# Fitting an antibody to a beta/gamma crystallin

The surface this antibody Fv covers, on a beta/gamma crystallin from Burkholderiaceae, spans strands, loops and short helices. It is rich in acidic side chains, with arginines and small nonpolar patches among them.

Target sequence: MIRRALAIIALALAQQAYAKPLAIPNDDSAADKAIAITTQYQLTHDNVECLQFDTFDKGTFYVVRVREIRPKACGGAPDVSPTLFFLKIRKSYGRTLMSADGDGSRYVLPKRVTKSD

Starting design: VH: DVQLQESGPSLVKPSQTLSLTCSVTGDSLTYSLWSWIRKFPGNRLEYMGYVTYSGGTYYNPSLKSRISITRDTSKNQYYLDLNSVTTEDTATYYCANLNRGYWGQGTLVTVSA VL: DIVLTQSPATLSVTPGNSVSLSCRASQSIGANLHWYQQKSHESPRLLIKFASQLASGIPSRFSGSGSGTDFTLSINSVETEDFGMYFCQQDKSNLKTFGGGTKLEIK

A model of the two together, with the target as the first chain:
Amino acid sequence: MIRRALAIIALALAQQAYAKPLAIPNDDSAADKAIAITTQYQLTHDNVECLQFDTFDKGTFYVVRVREIRPKACGGAPDVSPTLFFLKIRKSYGRTLMSADGDGSRYVLPKRVTKSD
Amino acid sequence: DVQLQESGPSLVKPSQTLSLTCSVTGDSLTYSLWSWIRKFPGNRLEYMGYVTYSGGTYYNPSLKSRISITRDTSKNQYYLDLNSVTTEDTATYYCANLNRGYWGQGTLVTVSA
Amino acid sequence: DIVLTQSPATLSVTPGNSVSLSCRASQSIGANLHWYQQKSHESPRLLIKFASQLASGIPSRFSGSGSGTDFTLSINSVETEDFGMYFCQQDKSNLKTFGGGTKLEIK
């Protein structure tokens, strides 16, 4: 009995010792990561202040929908907020993929937007 | 721990300008829409507009001739000015970040002679 | 403007029973609909974002469903603390709009 109880306690303590903090623990952190990736990889020509970052908690990862917002200075039709892309961000390590298509069904490594021709 | 708090007068005379301040404390809300919403007697909510961190604005078309939303990033504050008020502008005014679900406590402003 | 129509205007329920609240949009808004609770003398509290995603700290007895124009907020086993006003809000456009509200009251 004592040896089984000690083994159960040791297993529980080991689980606590290996439970690391998430790199992306909440919605705000997911939005901040999405902002950083969008600017670092230059995923859009839009100024980041013309963007809105909608967070969706999917359990082990976030999906962040990146939309345009259109205050006067950002141009475009003011009553439309089109989706540009999605980011998939792992909670544990912050690993980030970018949507390959408009519906967010397929994800690839982030790809810098080409300069305007 | 993000907190928003409205401040300003609770009574304003008709034809004057209603001026409110929203103070934001806690983490920065950069790249967010700093919004004003009001709730009329009878529970009708109206979105008034927003300002972005860089000062870009959007206003409800029904208010655009009377409304101004500005900010001071060094004080972490943003402001509502509503000109030429009437008794129909009596409402509880909220500052909010709708994307993140943060709302101020609300402040009742009465427009009365 | 995108008009949101909530029904019923008042819903009476005995604690422990389940209810559903309706919100209809005047045009398709995809899943860009949020649900708020507002009790007397309190600020609105975000319950559901993007039609079906439970907001942080909200009890799992709350759930949302729908897409396009028809949306539902469901409360499983209503508790006494749930009585108050419920609003839907859309953010498909810059001009956010709110529904007229449903009052949830004790039967």

Numbering is sequential along each chain. All structures and binding effects here are predictions from a model, not experimental findings. Each mutant is made from, and compared with, the best design so far, called the working design.

## Heavy-chain Y31→N/R100→W/Y102→L

Q: Heavy-chain Y31 rests on target I35, V48 and E49, while heavy-chain R100 and Y102 hold target D28 by a salt bridge and a hydrogen bond. What happens when all three change?

A: The mutant ranks far lower, with no reliable bound structure. Losing both partners of target D28 may contribute, but the edits cannot be separated.

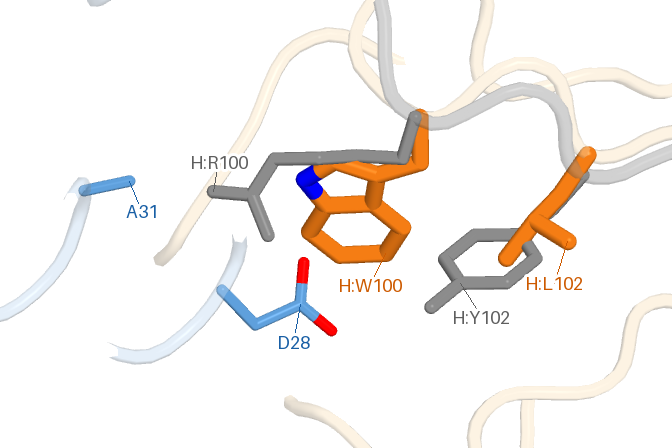
Heavy-chain R100→W/Y102→L on the earlier pose, with old side chains gray, new ones orange, and target D28 and A31 blue. Throughout, dashed lines are the polar contacts of just the one model drawn; the text counts only contacts that most of the models share.

## Heavy-chain R100→Y

Q: Can tyrosine replace the arginine paired with target D28?

A: Predicted binding is reduced, and the placement becomes uncertain. Tyrosine can donate a hydrogen bond but lacks the charge this acidic patch probably prefers.

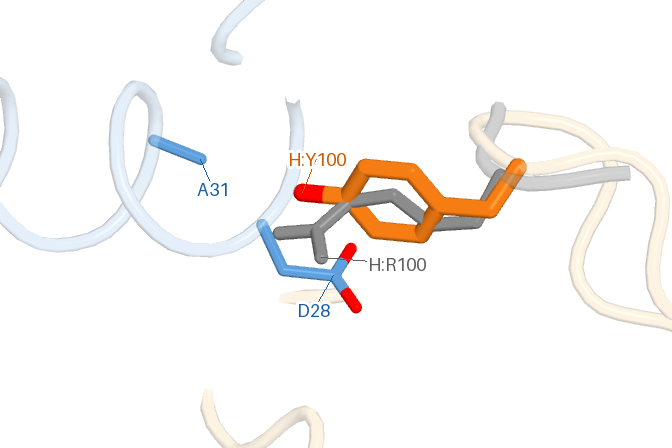
Heavy-chain R100→Y near target D28 and A31.

## Light-chain N32→W

Q: This asparagine hydrogen-bonds to target R65. How does tryptophan fare?

A: It brings a large predicted loss. No dependable pose emerges; the bulky ring may crowd a site suited to a small polar group.

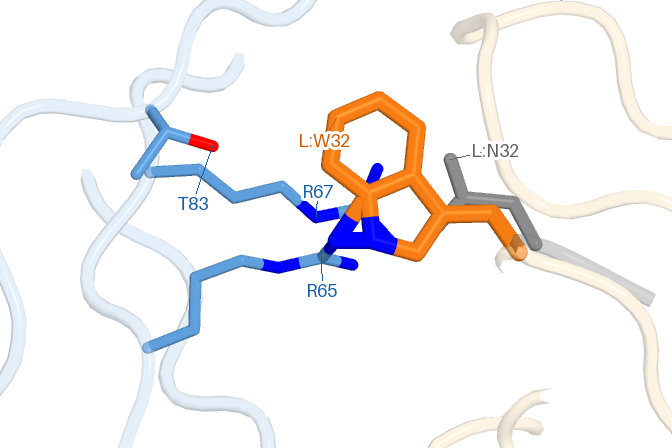
Light-chain N32→W near target R65, R67 and T83.

## Heavy-chain Y50→S

Q: The tyrosine lies against target P71. What does shrinking it do?

A: Predicted binding is essentially unchanged, and tyrosine stays. Serine makes no lasting contact, but heavy-chain N99 shifts its hydrogen bond from target Q52 to D54, and light-chain N94 gains one to target S81, perhaps compensating.

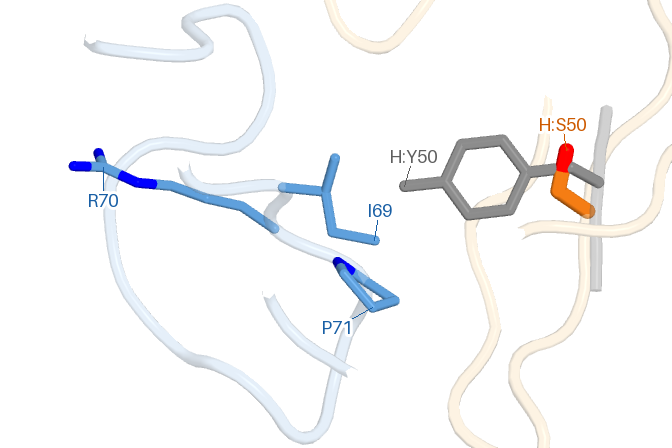
Heavy-chain Y50→S near target I69, R70 and P71.

## Heavy-chain Y50→H/Y53→W and light-chain N32→P

Q: The old residues respectively pack against target P71, graze target E49 and hydrogen-bond to target R65. What follows from replacing them together?

A: The calculation strongly disfavors the mutant and cannot place it with confidence. Proline lacks asparagine's hydrogen-bonding amide, though any of the edits could be responsible.

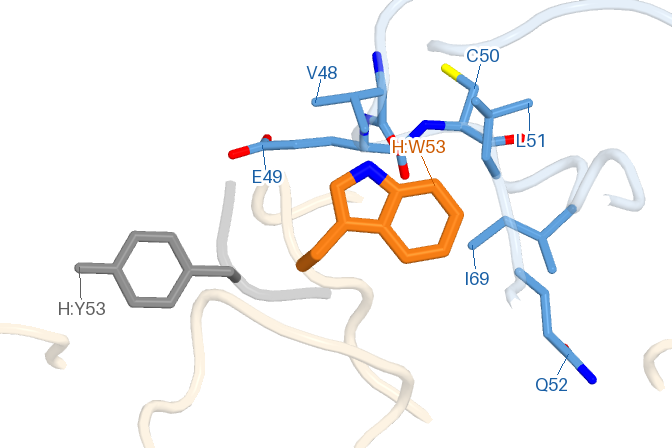
Heavy-chain Y53→W on the earlier pose, near target V48 through Q52 and I69.

## Heavy-chain R100→H

Q: Can histidine take over from arginine at target D28?

A: The mutant ranks lower, and its pose is unsettled. Histidine is shorter and mostly neutral, so this result, like tyrosine's, suggests a need for positive charge.

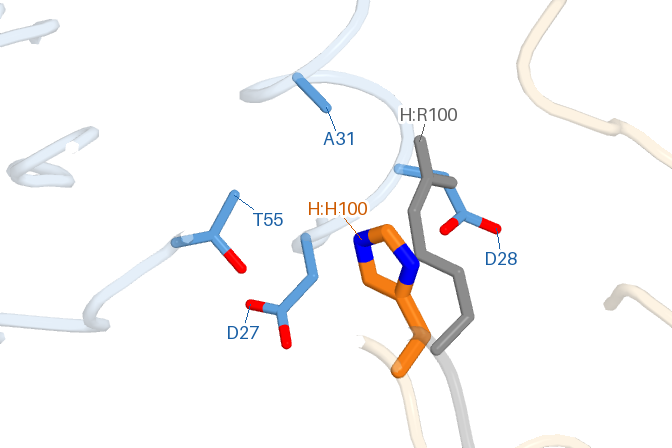
Heavy-chain R100→H near target D27, D28, A31 and T55.

## Heavy-chain L33→Y

Q: The leucine sits against target I69. What does tyrosine do here?

A: Predicted binding is improved, and this becomes the working design. Tyrosine touches both target I69 and Q52, while heavy-chain N99 switches its hydrogen bond from target Q52 to D54. The longer side chain probably fills this partly polar site better.

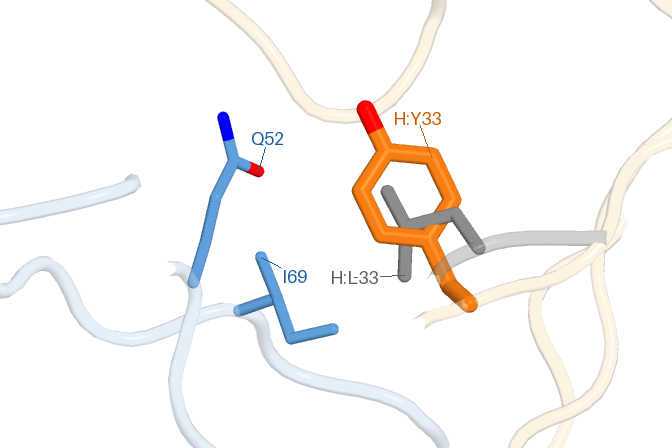
Heavy-chain L33→Y near target Q52 and I69.

## Heavy-chain Y58→E

Q: This tyrosine leans on target P78. How does glutamate compare?

A: It ranks far lower, without a trustworthy pose. Aromatic rings pack well on proline, and the edit probably trades that contact for repulsion from target D79.

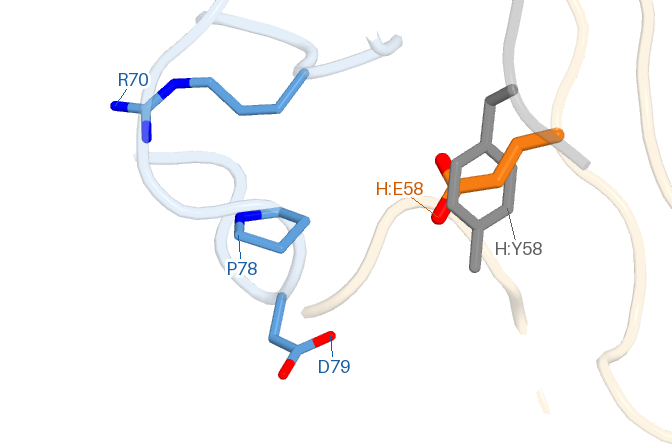
Heavy-chain Y58→E near target R70, P78 and D79.

## Light-chain S93→K

Q: The serine only brushes target D79. Does a positive charge make a difference?

A: The ranking hardly moves, so the edit is not kept. Lysine lies against target D79 without a salt bridge, while light-chain N94 loses its packing with target P78; the two may cancel.

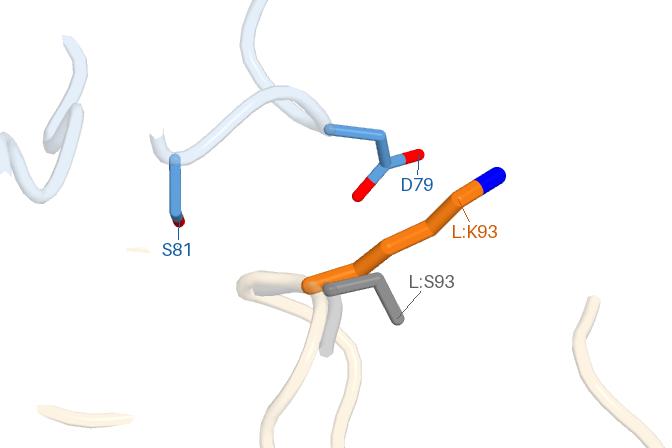
Light-chain S93→K near target D79 and S81.

## Heavy-chain Y33→F/R100→Y and light-chain N94→Y

Q: Heavy-chain Y33 covers target Q52 and I69, heavy-chain R100 now pairs with target D28 and D32, and light-chain N94 hydrogen-bonds to the backbone of target R70 and P78. How do these aromatic replacements fare?

A: The predicted loss is large, and no clear pose remains. Heavy-chain R100→Y was unfavorable alone and probably contributes; the other edits' shares are unknown.

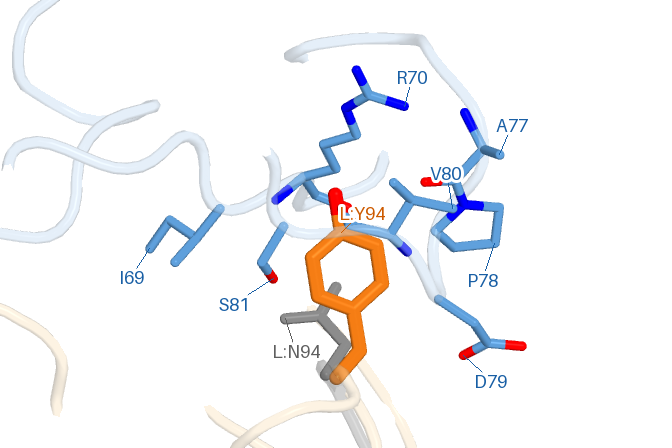
Light-chain N94→Y on the earlier pose, near target I69, R70 and A77 through S81.

## Heavy-chain T52→I

Q: The threonine hydrogen-bonds to target E49. What if it becomes nonpolar?

A: The calculation favors isoleucine, which joins the working design. It packs against target E49 and P71, and backbone-mediated hydrogen bonds appear between heavy-chain S54 and target E49 and between heavy-chain N99 and target F53. These apparently outweigh contacts lost at target K72 and P78.

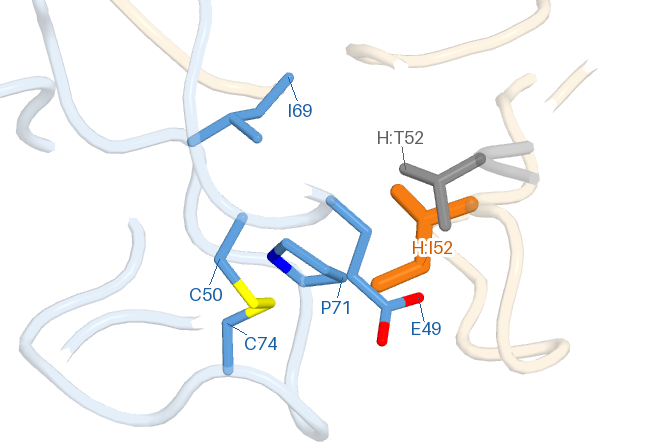
Heavy-chain T52→I near target E49, I69 and P71.

## Heavy-chain Y50→R

Q: The tyrosine now covers target I69 and P71. Does arginine suit this spot?

A: Predicted binding is greatly reduced, with no convincing placement. Although the wider surface is acidic, this patch is nonpolar, and burying a charge there is probably costly.

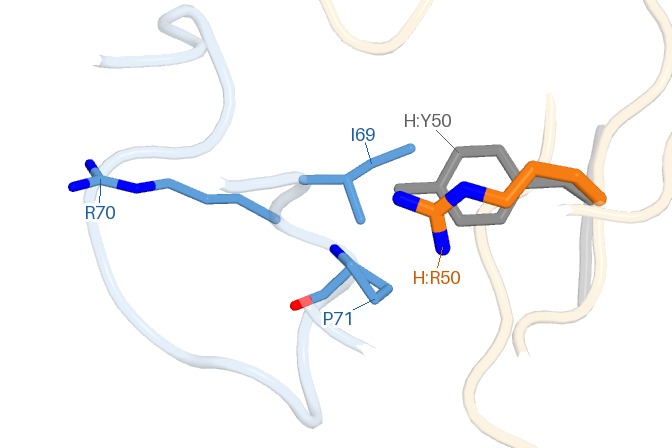
Heavy-chain Y50→R on the earlier pose, near target I69, R70 and P71.

## Heavy-chain T57→G

Q: The threonine skims target P71 and K72. Does its side chain matter?

A: Predicted binding is about the same, so threonine stays. Glycine is equally peripheral, suggesting the side chain adds little. A new hydrogen bond between light-chain D91 and target Q52 brings no evident benefit.

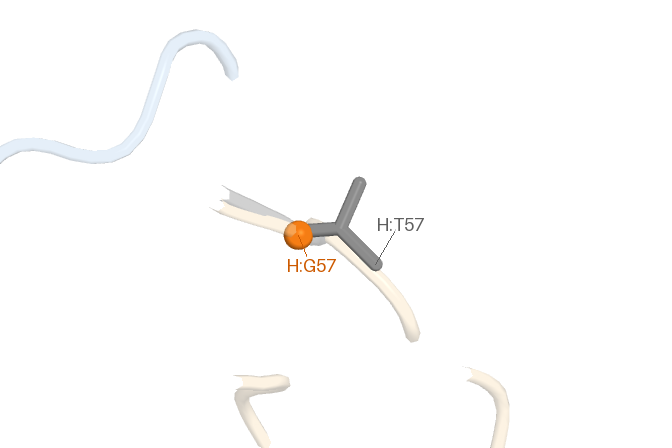
Heavy-chain T57→G, with no target residue close enough to draw.

## Heavy-chain S32→G and light-chain K92→N/S93→K

Q: All three make only glancing contact: heavy-chain S32 with target E49, L51 and Q52, light-chain K92 with target R67, V80 and S81, and light-chain S93 with target D79. What is the edits' joint effect?

A: The mutant ranks higher, and all three edits enter the working design. The new lysine rests on target D79, while glycine and asparagine remain marginal. These contacts do not explain the gain, and light-chain S93→K alone was neutral earlier.

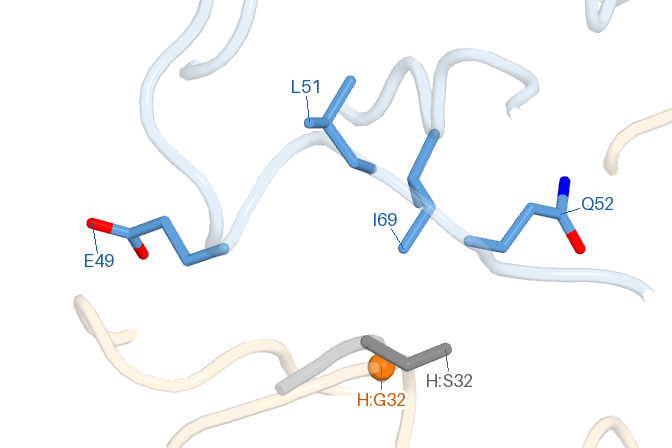
Heavy-chain S32→G near target E49, L51, Q52 and I69.

## Heavy-chain Y50→T

Q: The ring still lies on target I69 and P71. Can threonine stand in?

A: A large predicted loss follows. Threonine has no stable contact, and hydrogen bonds to target D54 and R70 vanish, despite new contacts at target Q52. Serine was tolerated in the starting design, so the edited interface may depend more on the ring, or threonine's branching may fit poorly.

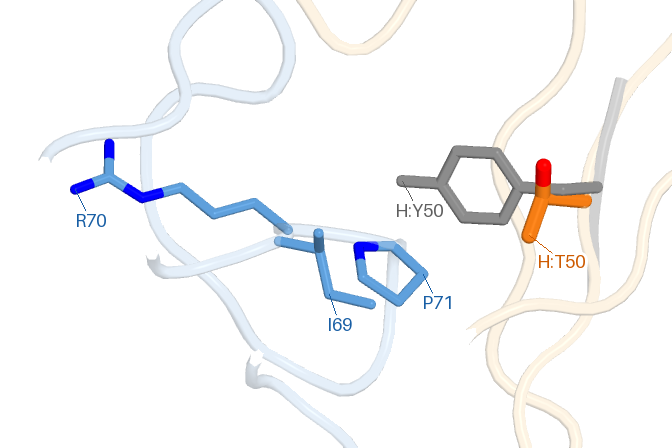
Heavy-chain Y50→T near target I69, R70 and P71.

## Heavy-chain Y33→W and light-chain K49→R/D91→E

Q: Heavy-chain Y33 touches target I69, light-chain K49 bonds to target D27 and T55, and light-chain D91 pairs with target R67 near target D54. What do larger residues of similar chemistry do?

A: The calculation disfavors them. Both salt bridges survive and tryptophan reaches target Q52, but packing at target V48 and hydrogen bonds to target E49, D54 and R67 are lost. The added bulk may shift the fit.

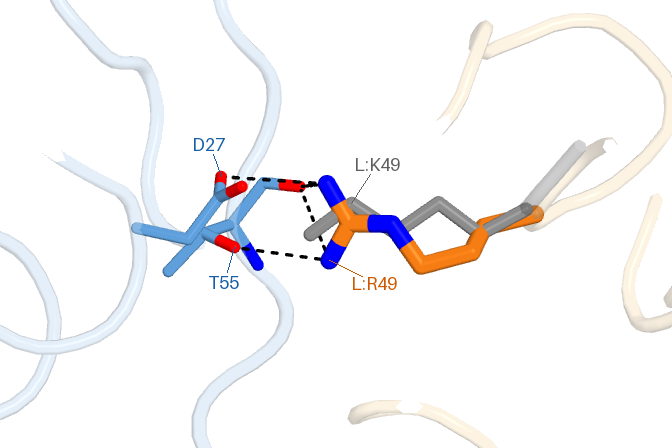
Light-chain K49→R near target D27 and T55.

## Light-chain K93→R

Q: The lysine rests on target D79. Does arginine behave differently?

A: Predicted binding is practically unchanged, and lysine stays. Arginine keeps the contact and adds a hydrogen bond to that residue's backbone, perhaps worth little in competition with water.

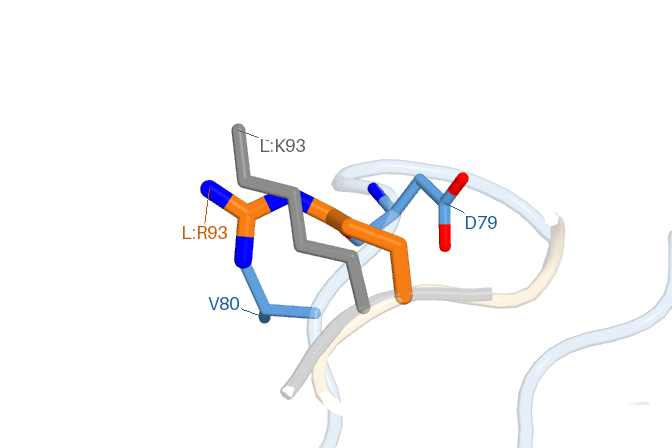
Light-chain K93→R near target D79 and V80.

## What this target wants

The best design carries heavy-chain S32→G/L33→Y/T52→I and light-chain K92→N/S93→K. It ranks far higher than the start, with a confidently predicted interface.

Final design: VH: DVQLQESGPSLVKPSQTLSLTCSVTGDSLTYGYWSWIRKFPGNRLEYMGYVIYSGGTYYNPSLKSRISITRDTSKNQYYLDLNSVTTEDTATYYCANLNRGYWGQGTLVTVSA VL: DIVLTQSPATLSVTPGNSVSLSCRASQSIGANLHWYQQKSHESPRLLIKFASQLASGIPSRFSGSGSGTDFTLSINSVETEDFGMYFCQQDNKNLKTFGGGTKLEIK

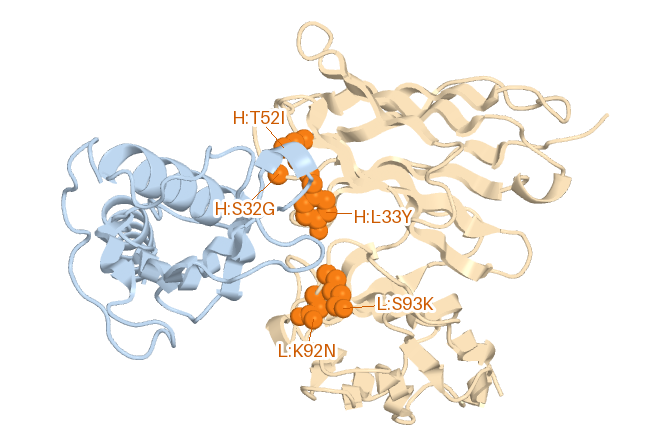
The final complex, with the target pale blue, the binder pale orange and changed side chains as orange spheres.

The predictions favor aromatic and nonpolar packing around target I69, P71 and P78: tyrosines at heavy-chain 33, 50 and 58, and isoleucine at heavy-chain 52. Heavy-chain Y31 covers target I35 and V48, and light-chain F50 covers target F56, though neither was tested alone.

Around this packing, they favor matched polar partners: heavy-chain R100 and Y102 at target D32 and D28, and the small amide of light-chain N32 at target R65. The design also keeps salt bridges from light-chain K49 and D91 to target D27 and R67, and hydrogen bonds from heavy-chain S54 and N99 and light-chain N94. Heavy-chain 57 and light-chain 93 tolerate the replacements tried.

The predictions argue against charges facing the target's prolines, neutral rings at heavy-chain 100, bulk at light-chain 32, and enlarging several established contact residues at once.